Nanobody recognition of a DUF4376 domain-containing protein from Acinetobacter

The target is a DUF4376 domain-containing protein from Acinetobacter, possibly a single domain of it: MDNVFYFANVDKQALDIRQSDADLGDGYQLISSDEHDKLYTAINNQCVFFKDLTISTPRPSAYSKLENGVWVDSRTDIQKREDYLATLSPLTQRQFKLALLQNNLLDKTEAAINAISDSTKKSQINIEYNYAGSFERQSDSVLYMVNLLQLTDDQVDQMWQQAMKL

The starting nanobody, numbered sequentially like the target, is: DVQLQASGGGSVQAGGSLRLSCVASQNIDDFFIMGWYRQVPGSQRERVALIFDVFEIYAGSVEGRFTISRDNAKNSIYLQMNNLKPEDSAVYYCRASNFRIYWGQGTQVTVSS

All structures here are computed rather than measured, and the effect of each mutation is likewise read from a prediction.

The first round changes phenylalanine 32 to leucine in the binder's CDR1, and the mutation is predicted to be tolerated. Phe32 rests against the target's Lys121, Ile125, Asp140 and Tyr144. Leucine keeps all of these except Asp140, while binder Asp53 gains a hydrogen bond to Tyr144. A hydrophobic side chain can apparently serve here without being aromatic. With no clear gain, the starting sequence remains the working design.

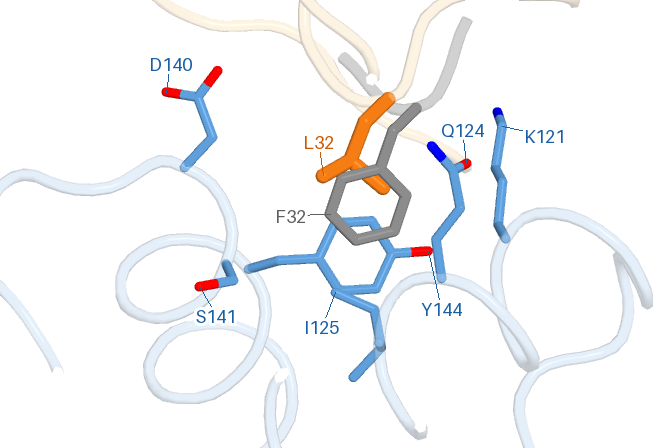
Phenylalanine 32 to leucine near target Lys121, Ile125, Asp140 and Tyr144, with the old side chain gray, the new one orange and target residues blue. The close-ups each come from a single predicted structure, whose polar contacts are dashed; only those that persist from model to model count as bonds in the text.

Round two combines phenylalanine 55 to tyrosine in CDR2 with serine 97 to lysine in CDR3. The calculation disfavors the pair, and it is dropped. Phe55 lies against target Asn147 and Leu148, and Ser97 hydrogen-bonds to target Asp140, but the variant cannot be placed reliably. Lysine might complement the aspartate in charge yet be too long for the site, although the tyrosine could equally be responsible.

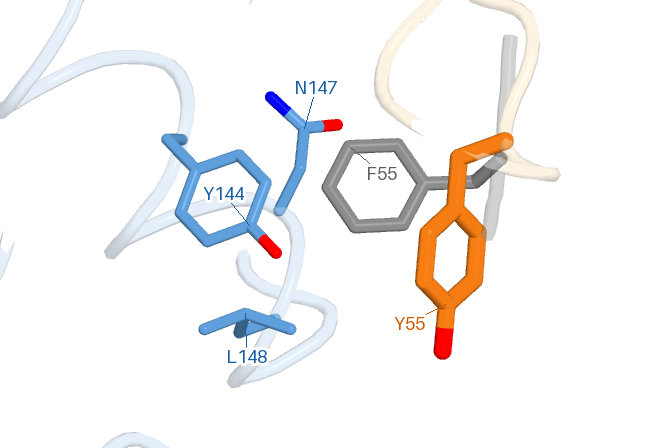
Phenylalanine 55 to tyrosine, overlaid on the earlier pose beside target Tyr144, Asn147 and Leu148.

Changing asparagine 98 to phenylalanine, in CDR3, is predicted to be advantageous. The asparagine only grazes target Gln124, whereas the ring settles against target Thr120, and binder Asp29 gains a backbone hydrogen bond with target Lys121. A broad nonpolar face probably covers this part of the helix better than a small amide does. This variant becomes the working design.

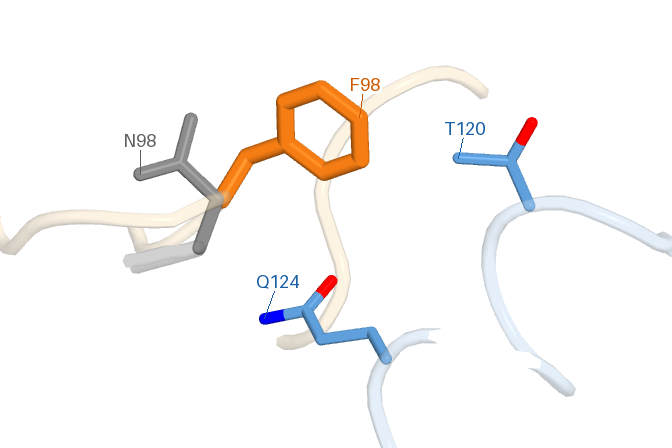
Asparagine 98 to phenylalanine beside target Thr120 and Gln124.

With aspartate 53 to methionine in CDR2, the nanobody is far less likely to bind, by the model. Asp53 forms a salt bridge with target Lys121 and a hydrogen bond with target Tyr144. Methionine has no charge and is a poor hydrogen-bond partner, which plausibly explains why the variant finds no dependable position. Aspartate stays.

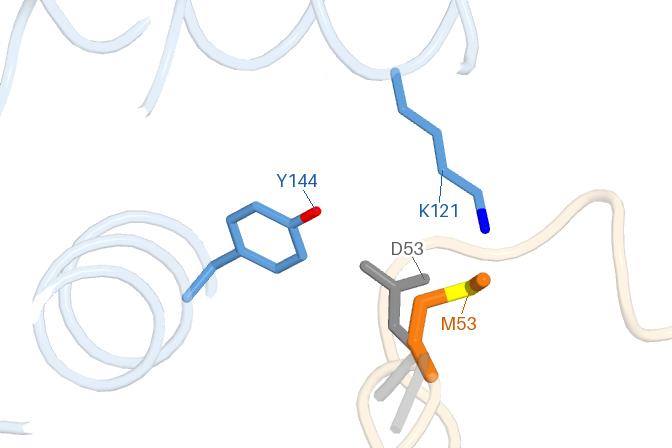
Aspartate 53 to methionine, overlaid on the earlier pose with target Lys121 and Tyr144.

Round five takes serine 97 to glutamate, a mutation predicted to be severely damaging. The serine hydroxyl donates a hydrogen bond to target Asp140. Glutamate would bring a longer, negatively charged side chain up to that carboxylate, so repulsion or crowding may explain why no convincing complex emerges. Serine is retained.

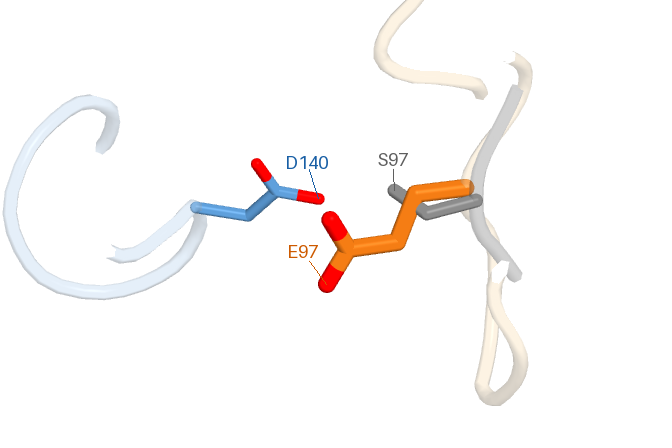
Serine 97 to glutamate, overlaid on the earlier pose next to target Asp140.

Next comes phenylalanine 31 to leucine in CDR1, which underperforms badly in silico and is discarded. Phe31 makes only glancing contact with target Lys121, yet without it the binding mode becomes uncertain. The contacts do not explain so large an effect, though the ring may help shape the loop.

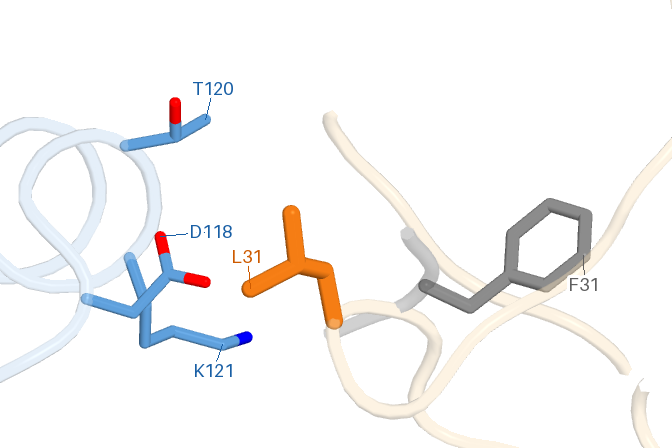
Phenylalanine 31 to leucine near target Asp118, Thr120 and Lys121.

Round seven pairs phenylalanine 55 to glutamine in CDR2 with phenylalanine 99 to glutamine in CDR3, and the calculation strongly disfavors the result. In the working design Phe55 leans on target Asn147 and Phe99 brushes target Gln124. With flexible polar amides replacing both rings, the model cannot settle on a complex. Lost nonpolar surface is a reasonable explanation, but the cost cannot be divided between the sites. Both rings are kept.

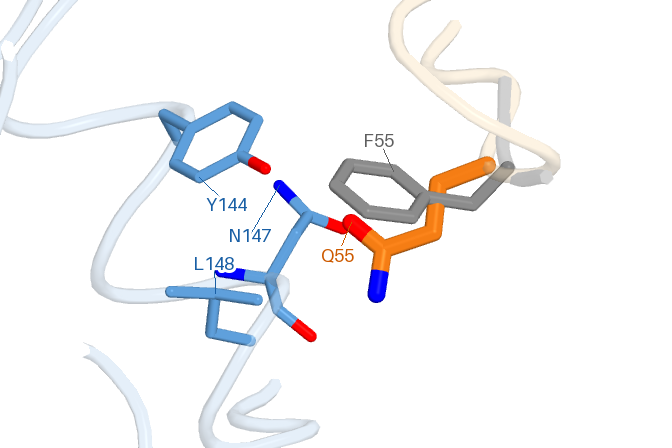
Phenylalanine 55 to glutamine, overlaid on the earlier pose by target Tyr144, Asn147 and Leu148.

Leucine 50 to phenylalanine in CDR2, together with phenylalanine 98 to valine in CDR3, is predicted to be very harmful. Leu50 just reaches target Leu143, Phe98 covers target Thr120, and the variant has no trustworthy placement. The new ring might crowd its neighbors, or valine might be too short to replace the old one. Neither mutation is adopted.

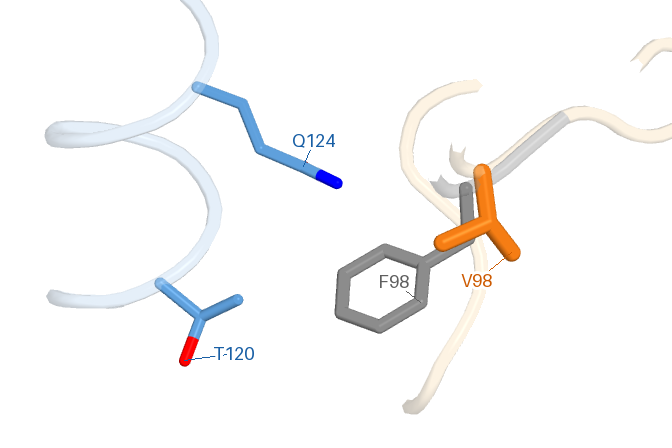
Phenylalanine 98 to valine beside target Thr120 and Gln124.

Round nine returns to CDR1 with phenylalanine 32 to tyrosine, which makes binding much less likely, by the model. Phe32 at this stage sits among the target's Gln124, Asp140, Ser141 and Tyr144. Tyrosine adds only a hydroxyl, but the arrangement of the complex becomes doubtful. The site may lack either room or a suitable partner for that polar tip, and the mutation is set aside.

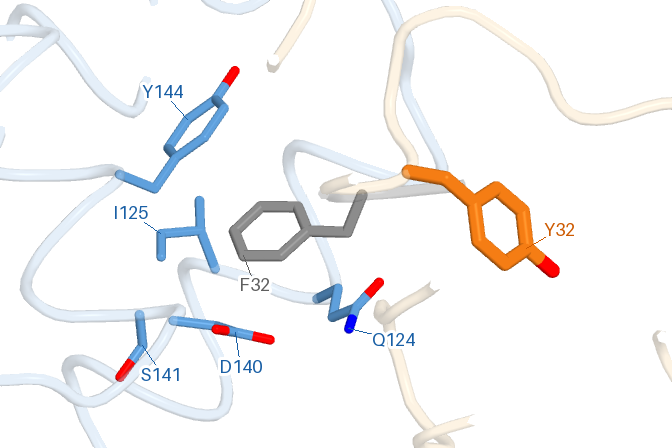
Phenylalanine 32 to tyrosine, overlaid on the earlier pose among target Gln124, Ile125, Asp140, Ser141 and Tyr144.

Round ten makes two mutations in CDR1, aspartate 30 to serine and phenylalanine 32 to leucine, and the combination outperforms the working design in silico. Asp30 has no steady partner, whereas Ser30 hydrogen-bonds to target Asp118 and rests on target Thr120. Leu32 keeps the ring's contacts with target Asp140 and Tyr144, trading Gln124 and Ser141 for Lys121 and Ile125. Elsewhere, binder Asp53 and Ser97 fit against Tyr144 and Asp140 respectively, while binder Phe52 and Phe98 ease away from target Leu143 and Thr120. Framework Arg70 also comes near the like-charged Lys121.

Replacing an acid with a hydrogen-bond donor near Asp118 makes chemical sense, and leucine alone was neutral earlier. That test used a different background, however, so the credit stays with the pair. Both mutations are carried forward.

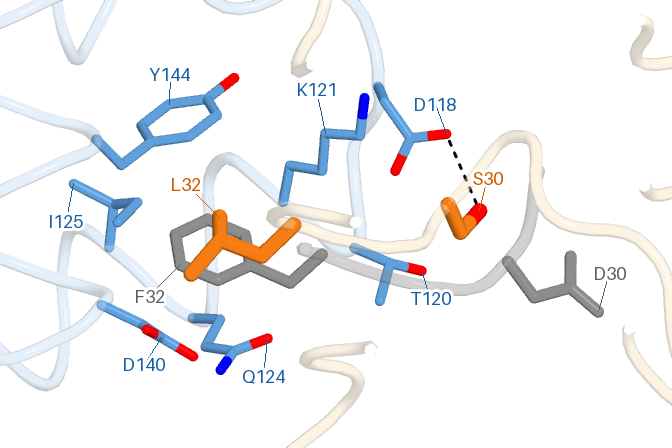
Phenylalanine 32 to leucine and aspartate 30 to serine, with target Asp118, Thr120, Lys121, Ile125, Asp140 and Tyr144.

Phenylalanine 98 to leucine, in CDR3, is disfavored by the calculation. The ring now touches target Thr120 only lightly, and Leu98 instead makes a backbone hydrogen bond with target Gln124. Binder Ser30, however, loses its hold on Asp118 and Thr120, and the easing of Arg70 away from Lys121 does not appear to compensate. Phe98 may help position the neighboring CDR1, and it remains in the working design.

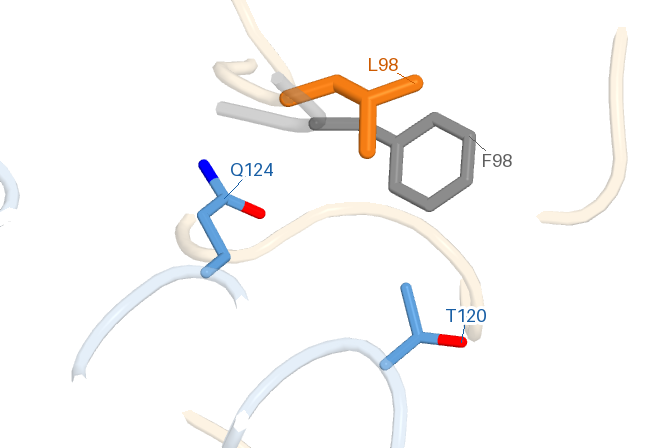
Phenylalanine 98 to leucine near target Thr120 and Gln124.

Round twelve joins leucine 32 to glutamate in CDR1 with phenylalanine 99 to tyrosine in CDR3. Together they are predicted to be highly damaging and are not kept. Leu32 nestles among target Lys121, Ile125, Asp140 and Tyr144, while Phe99 lies on target Thr120 and Gln124. No reliable complex is found for the variant. Burying a carboxylate beside Ile125 and Asp140 would probably be costly, but the tyrosine's share is unknown.

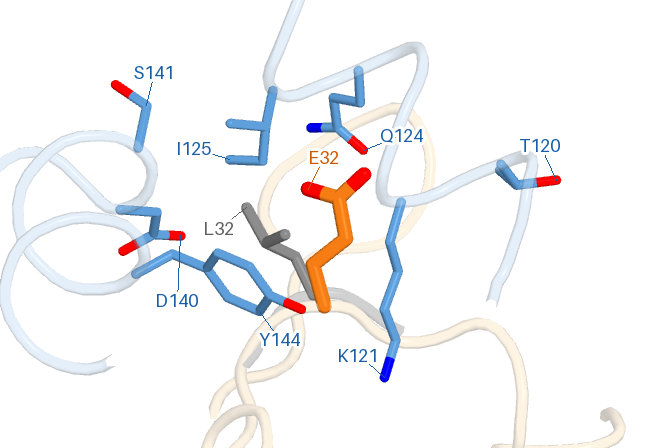
Leucine 32 to glutamate, overlaid on the earlier pose among target Lys121, Ile125, Asp140 and Tyr144.

Leucine 32 to phenylalanine in CDR1, combined with aspartate 53 to glycine in CDR2, falls far behind in silico. The fit of Leu32 and the bonds from Asp53 to target Lys121 and Tyr144 give way to an uncertain placement. Earlier designs accommodate Phe32, and methionine at 53 also fared badly, so suspicion falls on the lost carboxylate, although glycine is not tested alone. The working design is unchanged.

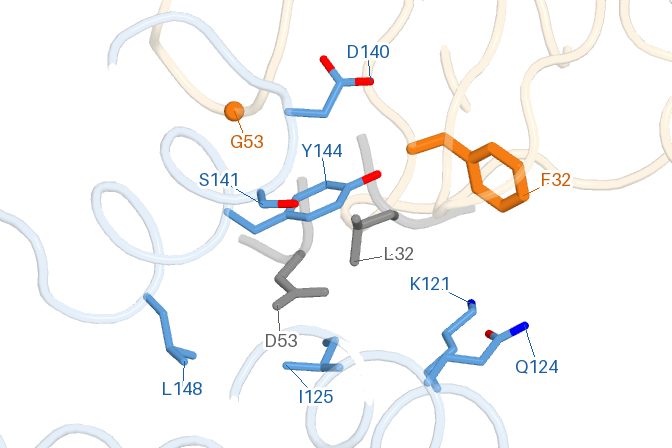
Leucine 32 to phenylalanine and aspartate 53 to glycine, with target Lys121, Ile125, Asp140 and Tyr144.

In round fourteen, leucine 32 to methionine is predicted to be very harmful. Leucine fills the space by target Lys121, Ile125, Asp140 and Tyr144, whereas the methionine variant cannot be positioned with confidence. Hydrophobicity alone is apparently not enough. A flexible, unbranched chain may fit less well than leucine or a phenyl ring, so Leu32 stays.

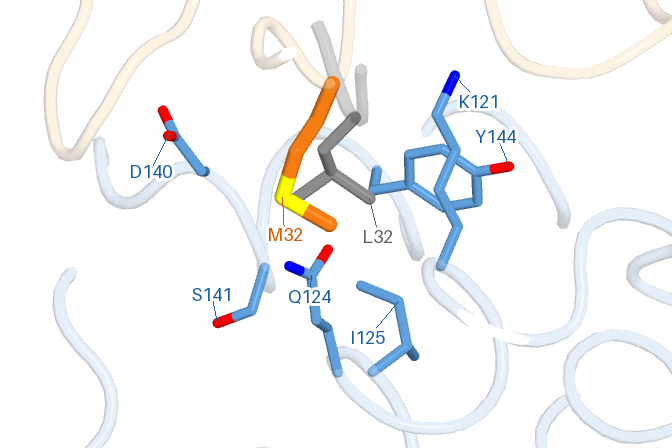
Leucine 32 to methionine among target Lys121, Ile125, Asp140 and Tyr144.

With serine 30 to glutamine in CDR1 and phenylalanine 98 to leucine in CDR3, binding is less likely, by the model. Gln30 gives up the serine's contacts with target Asp118 and Thr120 and merely skims Lys121. Leu98 again exchanges a light touch on Thr120 for a backbone hydrogen bond with target Gln124, and binder Arg70 again moves from Lys121. Since Leu98 alone also underperforms, this shows only that glutamine does not rescue it. Both are dropped.

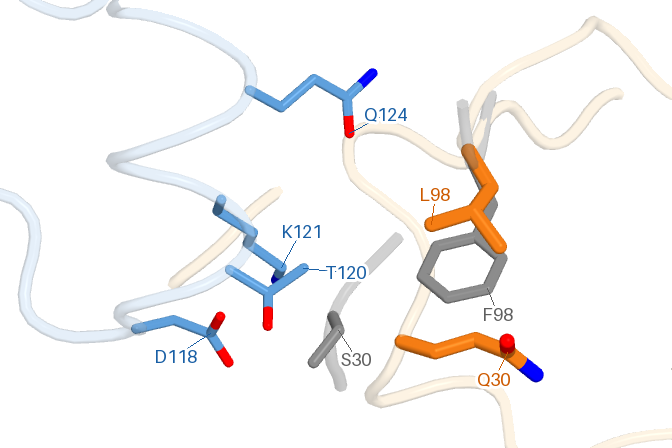
Serine 30 to glutamine and phenylalanine 98 to leucine, with target Asp118, Thr120, Lys121 and Gln124.

Arginine 95 to histidine, in CDR3, is heavily disfavored by the calculation. Arg95 forms a salt bridge with target Asp140. Histidine is shorter and mostly uncharged at neutral pH, so it probably cannot maintain that pairing, and the predicted complex loses its definition. Arginine is retained.

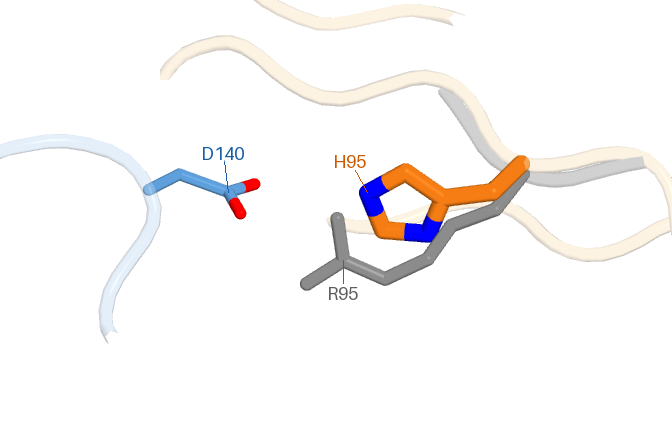
Arginine 95 to histidine, overlaid on the earlier pose beside target Asp140.

Isoleucine 33 to serine, in CDR1, is predicted to be helpful. Ile33 presses against target Asp140, Leu143 and Tyr144, whereas Ser33 hydrogen-bonds to Asp140. Binder Phe52 comes to rest on Asp140 and Leu143, and framework Arg47 gains a hydrogen bond to the backbone of target Gln138. In exchange, binder Phe31 loses a backbone hydrogen bond with Lys121, and Phe52 and Asp53 pull back from Asn147 and Tyr144 respectively. A small hydroxyl probably suits the target's carboxylate better than a hydrocarbon does, while leaving room for Phe52. Serine joins the working design.

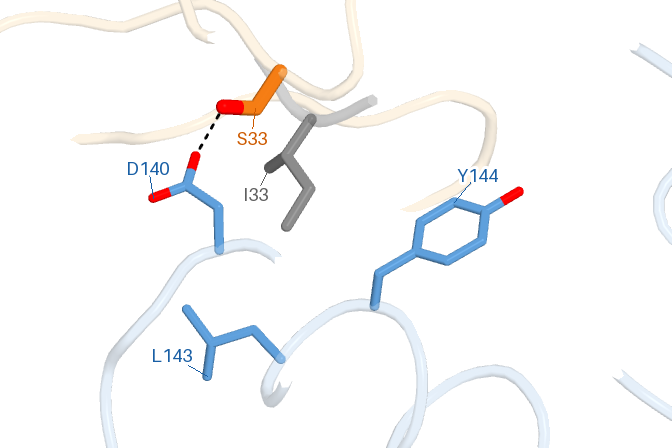
Isoleucine 33 to serine beside target Asp140, Leu143 and Tyr144.

Round eighteen couples valine 54 to serine in CDR2 with arginine 100 to glycine in CDR3, and the calculation favors the pair. Position 54 only grazes target Asn147 before and after, and position 100 has no steady partner in either form, so their own contacts do not explain the gain. Binder Phe99 now reaches target Ser123 and Ile127, and binder Ser30 adds a backbone hydrogen bond with target Gln124, although Asp53 loses its hydrogen bond to Tyr144. Glycine might let CDR3 settle closer, but neither mutation is isolated. Both are kept.

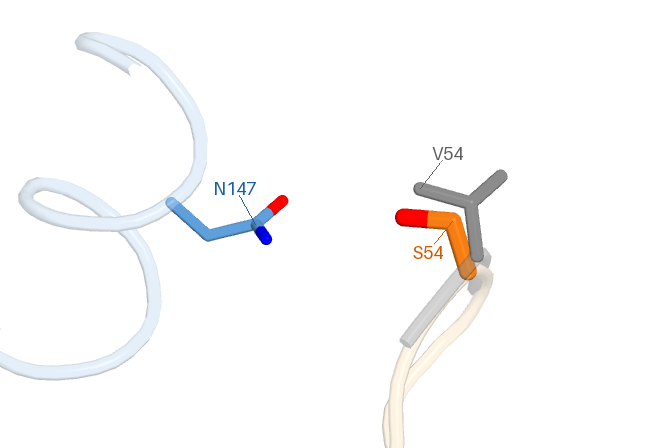
Valine 54 to serine near target Asn147.

The best design overall carries Ser30, Leu32, Ser33, Ser54, Phe98 and Gly100. It far outperforms the starting nanobody in silico, and its interface is predicted with confidence. Its sequence is: DVQLQASGGGSVQAGGSLRLSCVASQNIDSFLSMGWYRQVPGSQRERVALIFDSFEIYAGSVEGRFTISRDNAKNSIYLQMNNLKPEDSAVYYCRASFFGIYWGQGTQVTVSS

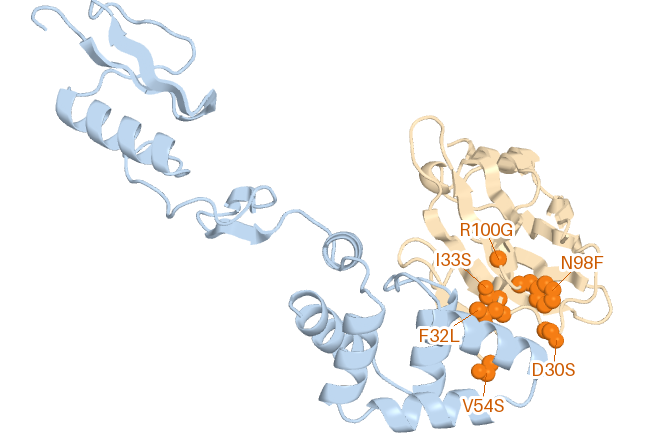
The whole final complex, with the target pale blue, the binder pale orange and the side chains that differ from the start as orange spheres.

For this target, the predictions favor a binder that spans the helices bearing Lys121 and Asp140 and gives each charge a partner. Target Asp140 is best met by arginine at binder position 95, with serines at 33 and 97. Target Lys121 calls for aspartate at 53, and target Asp118 is suited by serine at 30.

Around these polar contacts, the predictions favor well-fitted nonpolar side chains. Leucine at binder position 32, or phenylalanine in earlier designs, sits against target Ile125 and Tyr144. Binder Phe52, Phe55 and Ile57 cover the stretch from Asp140 to Asn147, while Phe98 and Phe99 cover Thr120 to Ile127. The calculations argue against removing either salt bridge, placing an acid at 97, using tyrosine or methionine at 32, or shrinking the rings at 31 and 98 to leucine, even where those rings seem to touch the target only lightly.